# A nanobody against a bacterial STAS domain

The target is a bacterial STAS domain-containing protein, and the sequence used here may cover just one domain of it. Its binding site spans two helical segments and a loop residue, with a hydrophobic middle bordered by charged side chains.

Target sequence: MIHVKERVLNGGTIAVMVDGVLDEAGVMVLKDVFGQHLPEKRKVLLDLEGVVHVTREGIGFLYEIREAVNITNLPEFVKLETRARKI

Starting nanobody (VHH): QVQLQESGGGLVQAGGSLRLSCAASGSLGDESVMGWYRQAPGKQREFVAISYKTLLLDAGSVKGRFTISRDNAKNTVYLQMNSLEPEDTAVYYCNVAVDSKQYWGQGTQVTVSA

The two are predicted to dock like this:
Amino acid sequence: MIHVKERVLNGGTIAVMVDGVLDEAGVMVLKDVFGQHLPEKRKVLLDLEGVVHVTREGIGFLYEIREAVNITNLPEFVKLETRARKI
Amino acid sequence: QVQLQESGGGLVQAGGSLRLSCAASGSLGDESVMGWYRQAPGKQREFVAISYKTLLLDAGSVKGRFTISRDNAKNTVYLQMNSLEPEDTAVYYCNVAVDSKQYWGQGTQVTVSA
Repeated sequence: MIHVKERVLNGGTIAVMVDGVLDEAGVMVLKDVFGQHLPEKRKVLLDLEGVVHVTREGIGFLYEIREAVNITNLPEFVKLETRARKI
Repeated sequence: QVQLQESGGGLVQAGGSLRLSCAASGSLGDESVMGWYRQAPGKQREFVAISYKTLLLDAGSVKGRFTISRDNAKNTVYLQMNSLEPEDTAVYYCNVAVDSKQYWGQGTQVTVSA
């Protein structure tokens, strides 16, 4: 279960802040959020500071979006997972 | 200026399939976003799918039944819609975002009968 907040930063960047567990359901929520903002050509910042767990589905999604969305505050346990899966 | 030509909509029975196409005029760069949105009567327009670089992103509401694809040589984006349900009935709009501007097609009606 995730909780998602959005804020417009200076310069028009959309900050998407996520708390909780990034699982398959959370991925579905984020897809809708990103689908709204990416066509506006706004920079999208995904802030994972509040994330306490990421499932395999969540890690795969983060990898898929890495070129389209700026991911910040990636937890250390996720960094180890994504680095090991860079092929 | 980008102009969009949609095609492929129509009437289909539940469980059926349709393939939408949208061809864009003009030059699109590597940074262009192409996609599909839909609007049912009395509802706000909602995200269906986008293509941006290697990213293909579909809405959770379509439950993996729709597949977006893109032919950059033809500046054309496609939406393959399978296992259609009456709730998918809507006007489907092609969208292209480039150079901080968005362009919309006129829309194509998709009607799914029970």

All structures and effects on binding described here come from computation, not experiment. Residues are numbered sequentially along each chain, not by an antibody scheme. Each design is made from, and compared with, the best one so far, called the parent. Changes are always in the binder.

One target helix presents K31, D32, F34, G35, L38 and P39, with K41 in the loop beyond. The other presents F61 and E64 through A68. At the start, the binder's CDR2 reaches across both: I50 meets target L38, Y52 meets A68, L55 meets E64, L57 lies against K31 and F34, and D58 forms a salt bridge with K31. Binder framework residues Y37 and F47 sit by target G35, while E31 and V33 of CDR1 and A97 and Q102 of CDR3 gather around target P39 and K41.

## Around target L38 and P39

The first design combines A59→K in CDR2 with Q102→A in CDR3 and ranks lower than the starting nanobody. In the parent, A59 only grazes target D32, while Q102 rests against target P39. Alanine may give up that packing, but the variant has no reliable modelled placement, so the cause stays open.

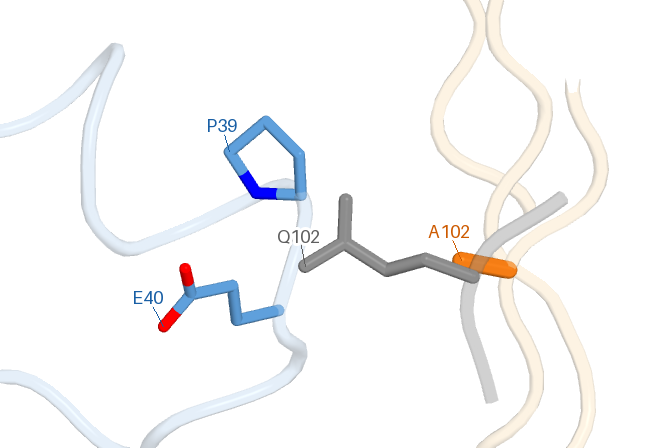
Q102→A beside target P39 and E40, with the old side chain in gray, the new one in orange and target residues in blue. In every panel, a dashed line is a polar contact in that particular model; a bond that most other predictions lack is treated as absent in the text.

I50→L, in CDR2, is predicted to boost binding greatly. Isoleucine contacts target L38, whereas leucine reaches G35 and P39 as well, and binder L55 gains contact with target A68. The two side chains are isomers, so the benefit probably comes from shape: branching farther from the backbone seems to fit this helix surface better. This design becomes the parent.

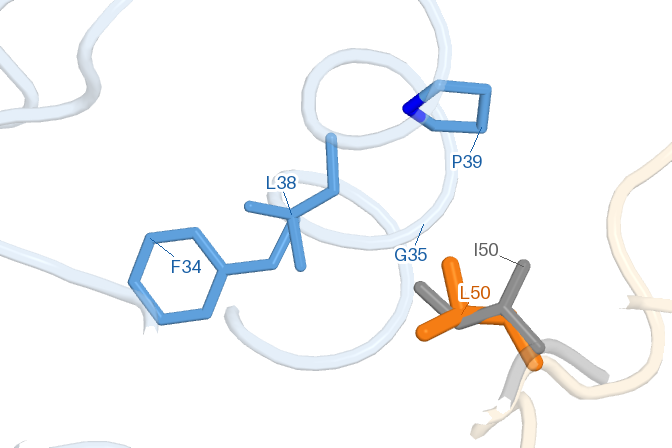
I50→L with target F34, G35, L38 and P39.

With V33→T in CDR1 and D58→Q in CDR2, the design ranks far worse. Threonine trades valine's packing against target P39 for a hydrogen bond to K41, and neutral glutamine loses the salt bridge to target K31. Binder Y52 also parts from target L38, and binder L55 from target A68. A new salt bridge between binder K63 and target E24 apparently does not make up for these losses.

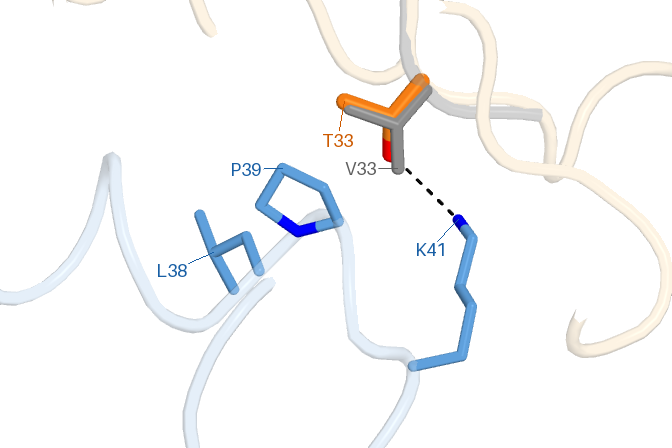
V33→T with target L38, P39 and K41.

The CDR3 pair A97→W and D99→N underperforms badly in silico. The parent's A97 sits against target P39, and D99 has no lasting contact with the target. No dependable complex emerges for the variant; one plausible reason is that tryptophan needs far more room than the methyl group it replaces.

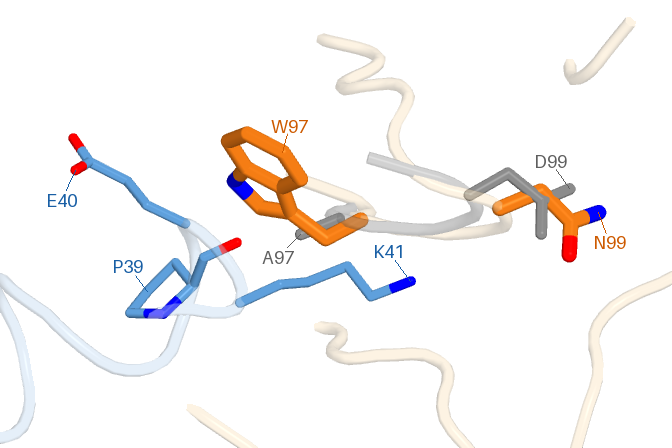
A97→W and D99→N near target P39, E40 and K41.

## CDR2 and the two helices

A design carrying L50→M and L55→I is predicted to bind much more weakly. The parent's leucines serve different helices, L50 touching target G35, L38 and P39, and L55 touching target E64, I65 and A68. Both replacements are nonpolar, yet the binder's position becomes uncertain, which suggests that hydrophobicity alone is not enough.

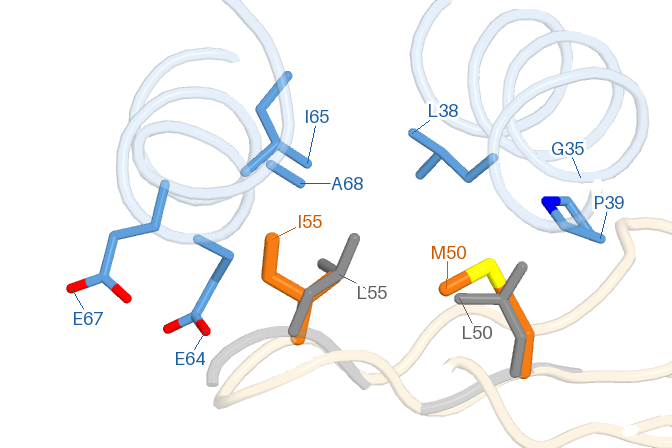
L50→M and L55→I among target G35, L38, P39, E64, I65 and A68.

L55→W together with D58→V ranks far lower. The first puts a bulky ring where leucine fits against target E64, I65 and A68, and the second removes the charge that pairs with target K31. Either could be costly, and there is no trustworthy model of the new contacts to tell them apart.

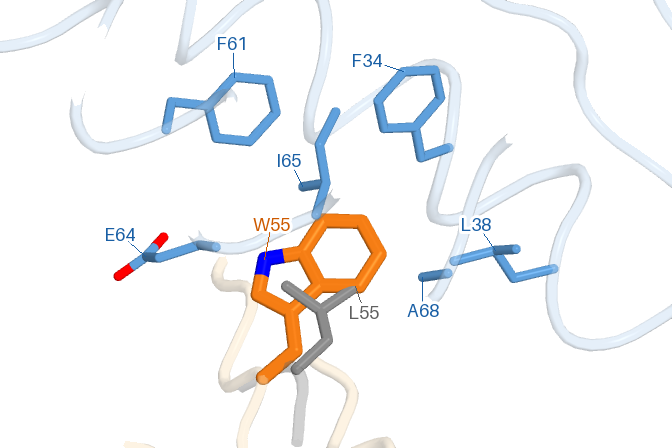
L55→W with target F34, L38, F61, E64, I65 and A68.

Combining Y52→G with the CDR3 change D99→E is predicted to diminish binding sharply. The parent's Y52 lies against target L38 and A68, while D99 has no regular partner. The variant cannot be placed with confidence. Glycine is the likelier cause, since it removes the ring and loosens the loop, but the pairing leaves that unproven.

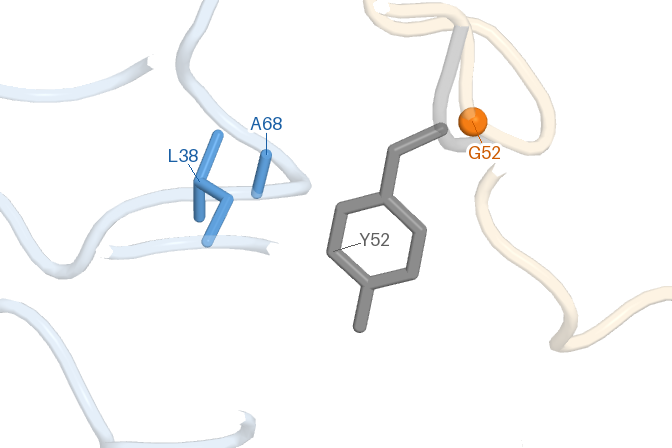
Y52→G laid onto the parent's pose, with target L38 and A68.

L50→Q with D58→P ranks much worse than the parent. Glutamine brings a polar amide to leucine's nonpolar contact with target G35, L38 and P39. Proline cannot keep the salt bridge to target K31, and it also constrains the backbone. These are chemical expectations only, as the modelled complex is unreliable.

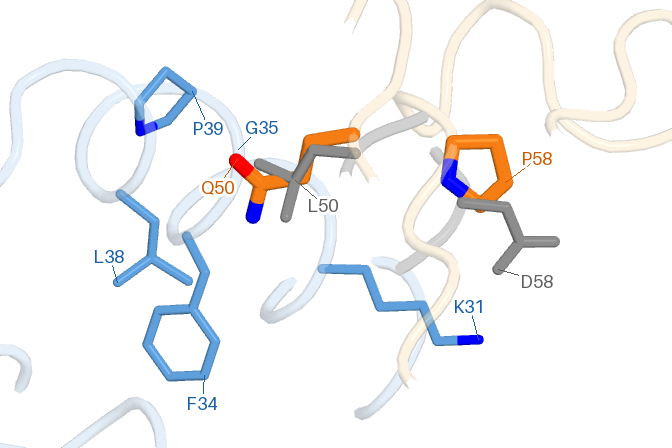
L50→Q and D58→P with target K31, F34, G35, L38 and P39.

On its own, L55→I underperforms in silico by a wide margin. Where leucine reaches target E64, I65 and A68, isoleucine keeps only A68. The effect spreads along CDR2, with binder Y52 losing target L38 and binder L57 losing target F34. Leucine's shape therefore seems to help seat the whole loop, and this change could be enough to explain the earlier result with L50→M.

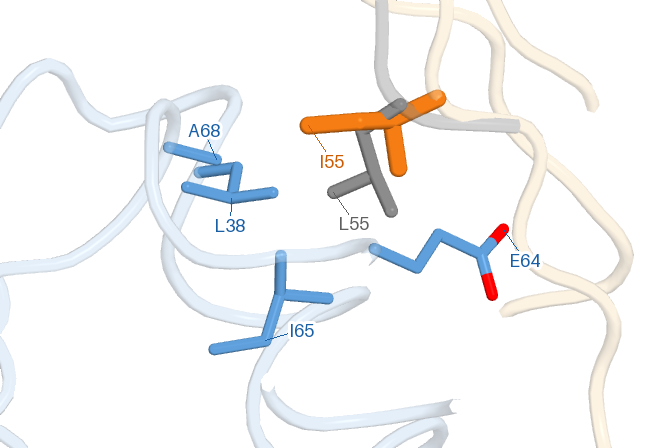
L55→I with target L38, E64, I65 and A68.

For T54→Y plus L55→D, the prediction is much weaker binding. T54 only brushes target E67 in the parent, whereas L55 is well seated against target E64, I65 and A68. The new contacts are uncertain, but aspartate would bring a negative charge into a packed spot beside E64, which is itself negative.

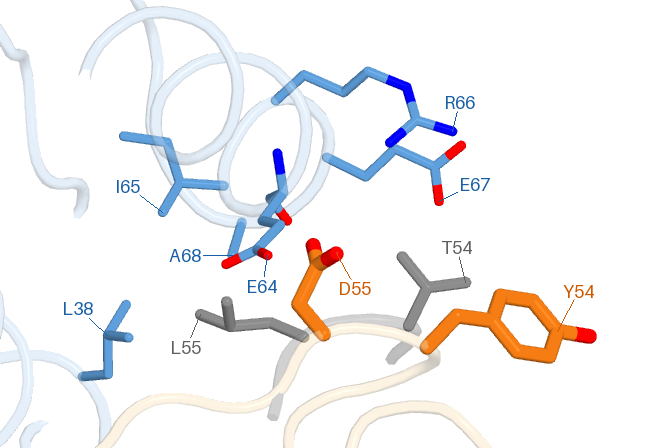
T54→Y and L55→D laid onto the parent's pose, with target L38 and E64 through A68.

Changing the same positions by T54→S and L55→R ranks far lower, with no convincing binding arrangement. Serine alters only a marginal contact with target E67. Arginine might seem to complement target E64, but it replaces the leucine that also covers I65 and A68, where nonpolar fit probably matters more than charge.

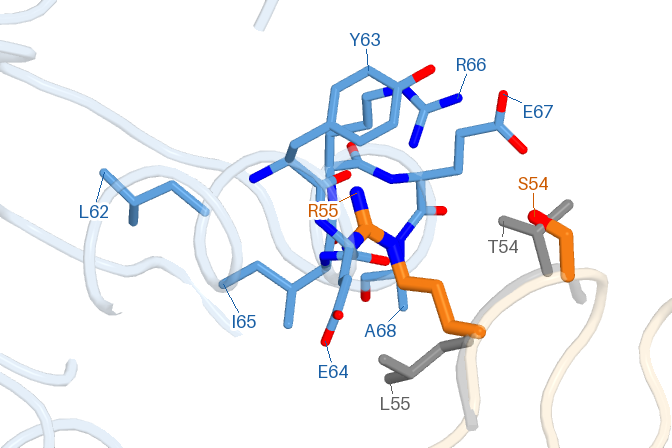
T54→S and L55→R laid onto the parent's pose, with target L62 through A68.

Y52→A and L57→R together are predicted to diminish binding greatly. Alanine removes the ring that spans target L38 and A68, and arginine puts a positive charge where leucine meets target K31, F34 and F61. Lost packing and repulsion from K31 are both plausible, though the variant's placement is too uncertain to show either.

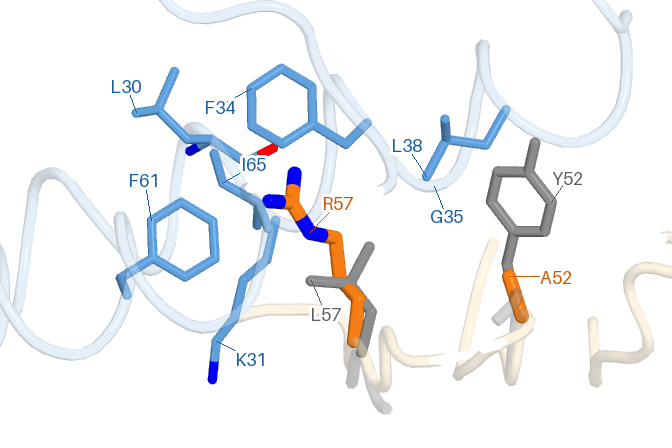
Y52→A and L57→R laid onto the parent's pose, with target residues including K31, F34, L38 and F61.

## The charged rim and its hydrophobic neighbours

The design with T54→R in CDR2 and A97→G in CDR3 outperforms the parent in silico. Arginine turns a glancing contact with target E67 into a salt bridge, although it also comes near the positive target R66. Glycine leaves only a light touch on target P39 and K41 where alanine rested against P39.

Nearby, binder E31 gains a salt bridge and binder Y52 a hydrogen bond, both with target K41. Binder V33 reaches target L38, while binder L50 lets go of target P39. The benefit may come from the E67 pairing, from room freed at position 97, or from both. Both changes carry forward in the new parent.

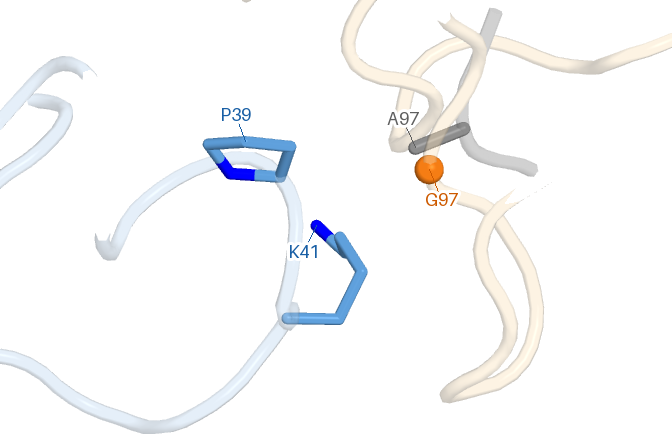
A97→G with target P39 and K41.

D58→G paired with G97→T ranks far worse. D58 holds target K31 through a salt bridge and a backbone hydrogen bond, and glycine keeps neither. Threonine lies against target P39 and hydrogen-bonds to its backbone, binder L50 regains P39, and binder G60 adds a backbone hydrogen bond to target D32. However, binder V33 and Y52 lose target L38, and binder F47 loses target K31. The hold on K31 and L38 appears to be worth more than the added contacts.

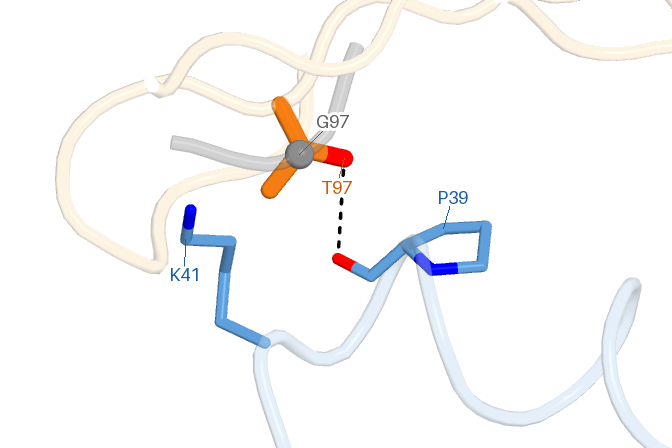
G97→T with target P39 and K41.

Enlarging two side chains by V33→M and Y52→W gives a design predicted to bind far more weakly. Methionine keeps valine's contacts with target L38 and P39. Tryptophan stays on target A68 and reaches E67, but gives up tyrosine's contact with L38 and hydrogen bond to K41. Binder E31 also loses its bonds to target K41, and binder L50 leaves target G35. Binder Y37 and L50 pick up target P39, and binder G60 bonds to target D32, so the extra bulk seems to shift the binder away from K41.

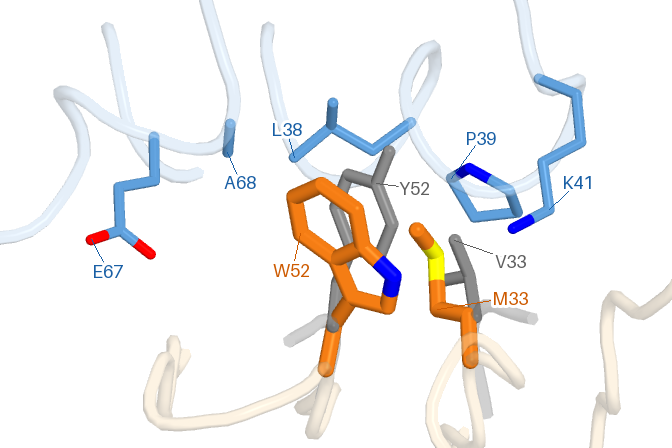
V33→M and Y52→W with target L38, P39, K41, E67 and A68.

L55→F with L57→I underperforms heavily in silico. In the parent, L55 covers target E64, I65 and A68, and L57 covers target K31, F34 and F61. The variant has no well-defined position on the target. That fits a need for leucine's shape at 55, but says little about 57 separately.

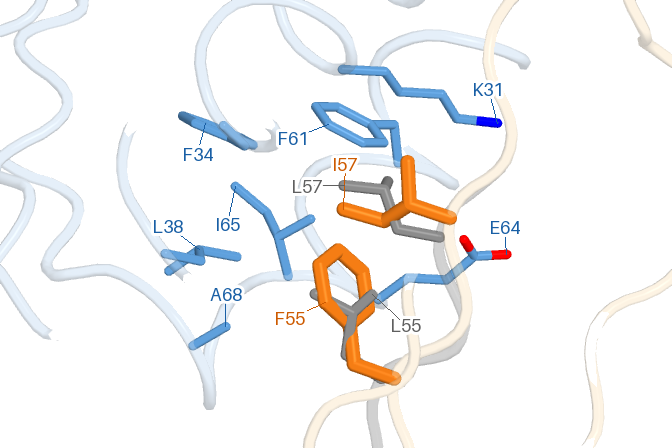
L55→F and L57→I among target K31, F34, F61, E64, I65 and A68.

E31→D in CDR1 and K101→G in CDR3 together rank higher. The shorter aspartate keeps both the salt bridge and the backbone hydrogen bond to target K41. Glycine drops lysine's faint contact with target P39, and binder Y52 loses its hydrogen bond to K41. These contacts do not explain the gain, and neither change can be credited alone. This design is the new parent.

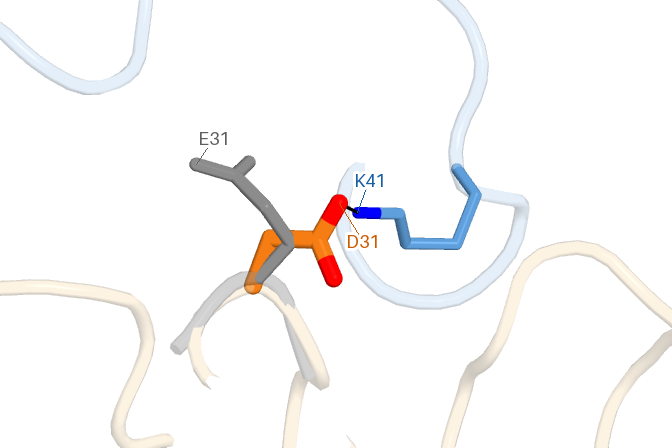
E31→D with target K41.

V33→P in CDR1 with D99→Y in CDR3 ranks lower. Proline keeps valine's contacts with target L38 and P39 and adds K41, and tyrosine settles against K41, which aspartate only skimmed. The contacts offer no clear reason for the drop, and they show that added packing need not improve a design.

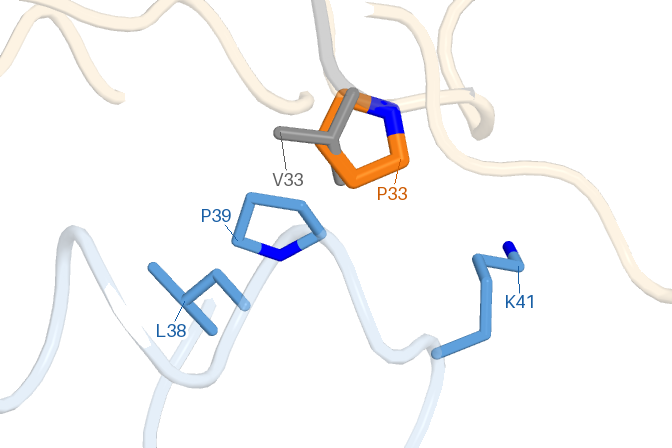
V33→P with target L38, P39 and K41.

## The whole interface

The best design overall carries E31→D, I50→L, T54→R, A97→G and K101→G. It ranks far higher than the starting nanobody, and its interface is predicted with confidence.

Final sequence: QVQLQESGGGLVQAGGSLRLSCAASGSLGDDSVMGWYRQAPGKQREFVALSYKRLLLDAGSVKGRFTISRDNAKNTVYLQMNSLEPEDTAVYYCNVGVDSGQYWGQGTQVTVSA

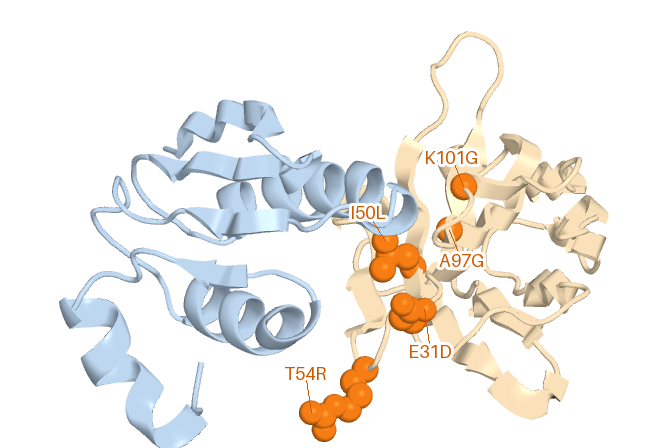
The final complex, with the target in pale blue, the binder in pale orange and side chains that differ from the start as orange spheres.

The predictions favor a closely fitted hydrophobic CDR2 across the two helices. The clearest evidence, from single changes, is for leucine at binder position 50, against target G35 and L38, and at 55, against target E64, I65 and A68. Even isoleucine ranks far worse at either. Paired changes also support keeping binder Y52 against target L38 and A68, L57 against target K31, F34 and F61, and V33 against target L38 and P39. Binder Q102 stays on target P39, and framework Y37 and F47, never varied, stay by target G35.

Around this centre, the favored design matches the target's charges, with binder D58 facing target K31, binder D31 facing target K41 and binder R54 facing target E67. A small residue seems preferred at binder position 97. These preferences all rest on paired changes and are less certain.

The predictions argue against charged, aromatic or β-branched replacements for binder L55, against shrinking or enlarging Y52, against removing the acid at 58, and against adding bulk at 97. New contacts at the edge are not expected to help binding when they cost the packing on target L38 or the salt bridge to target K31.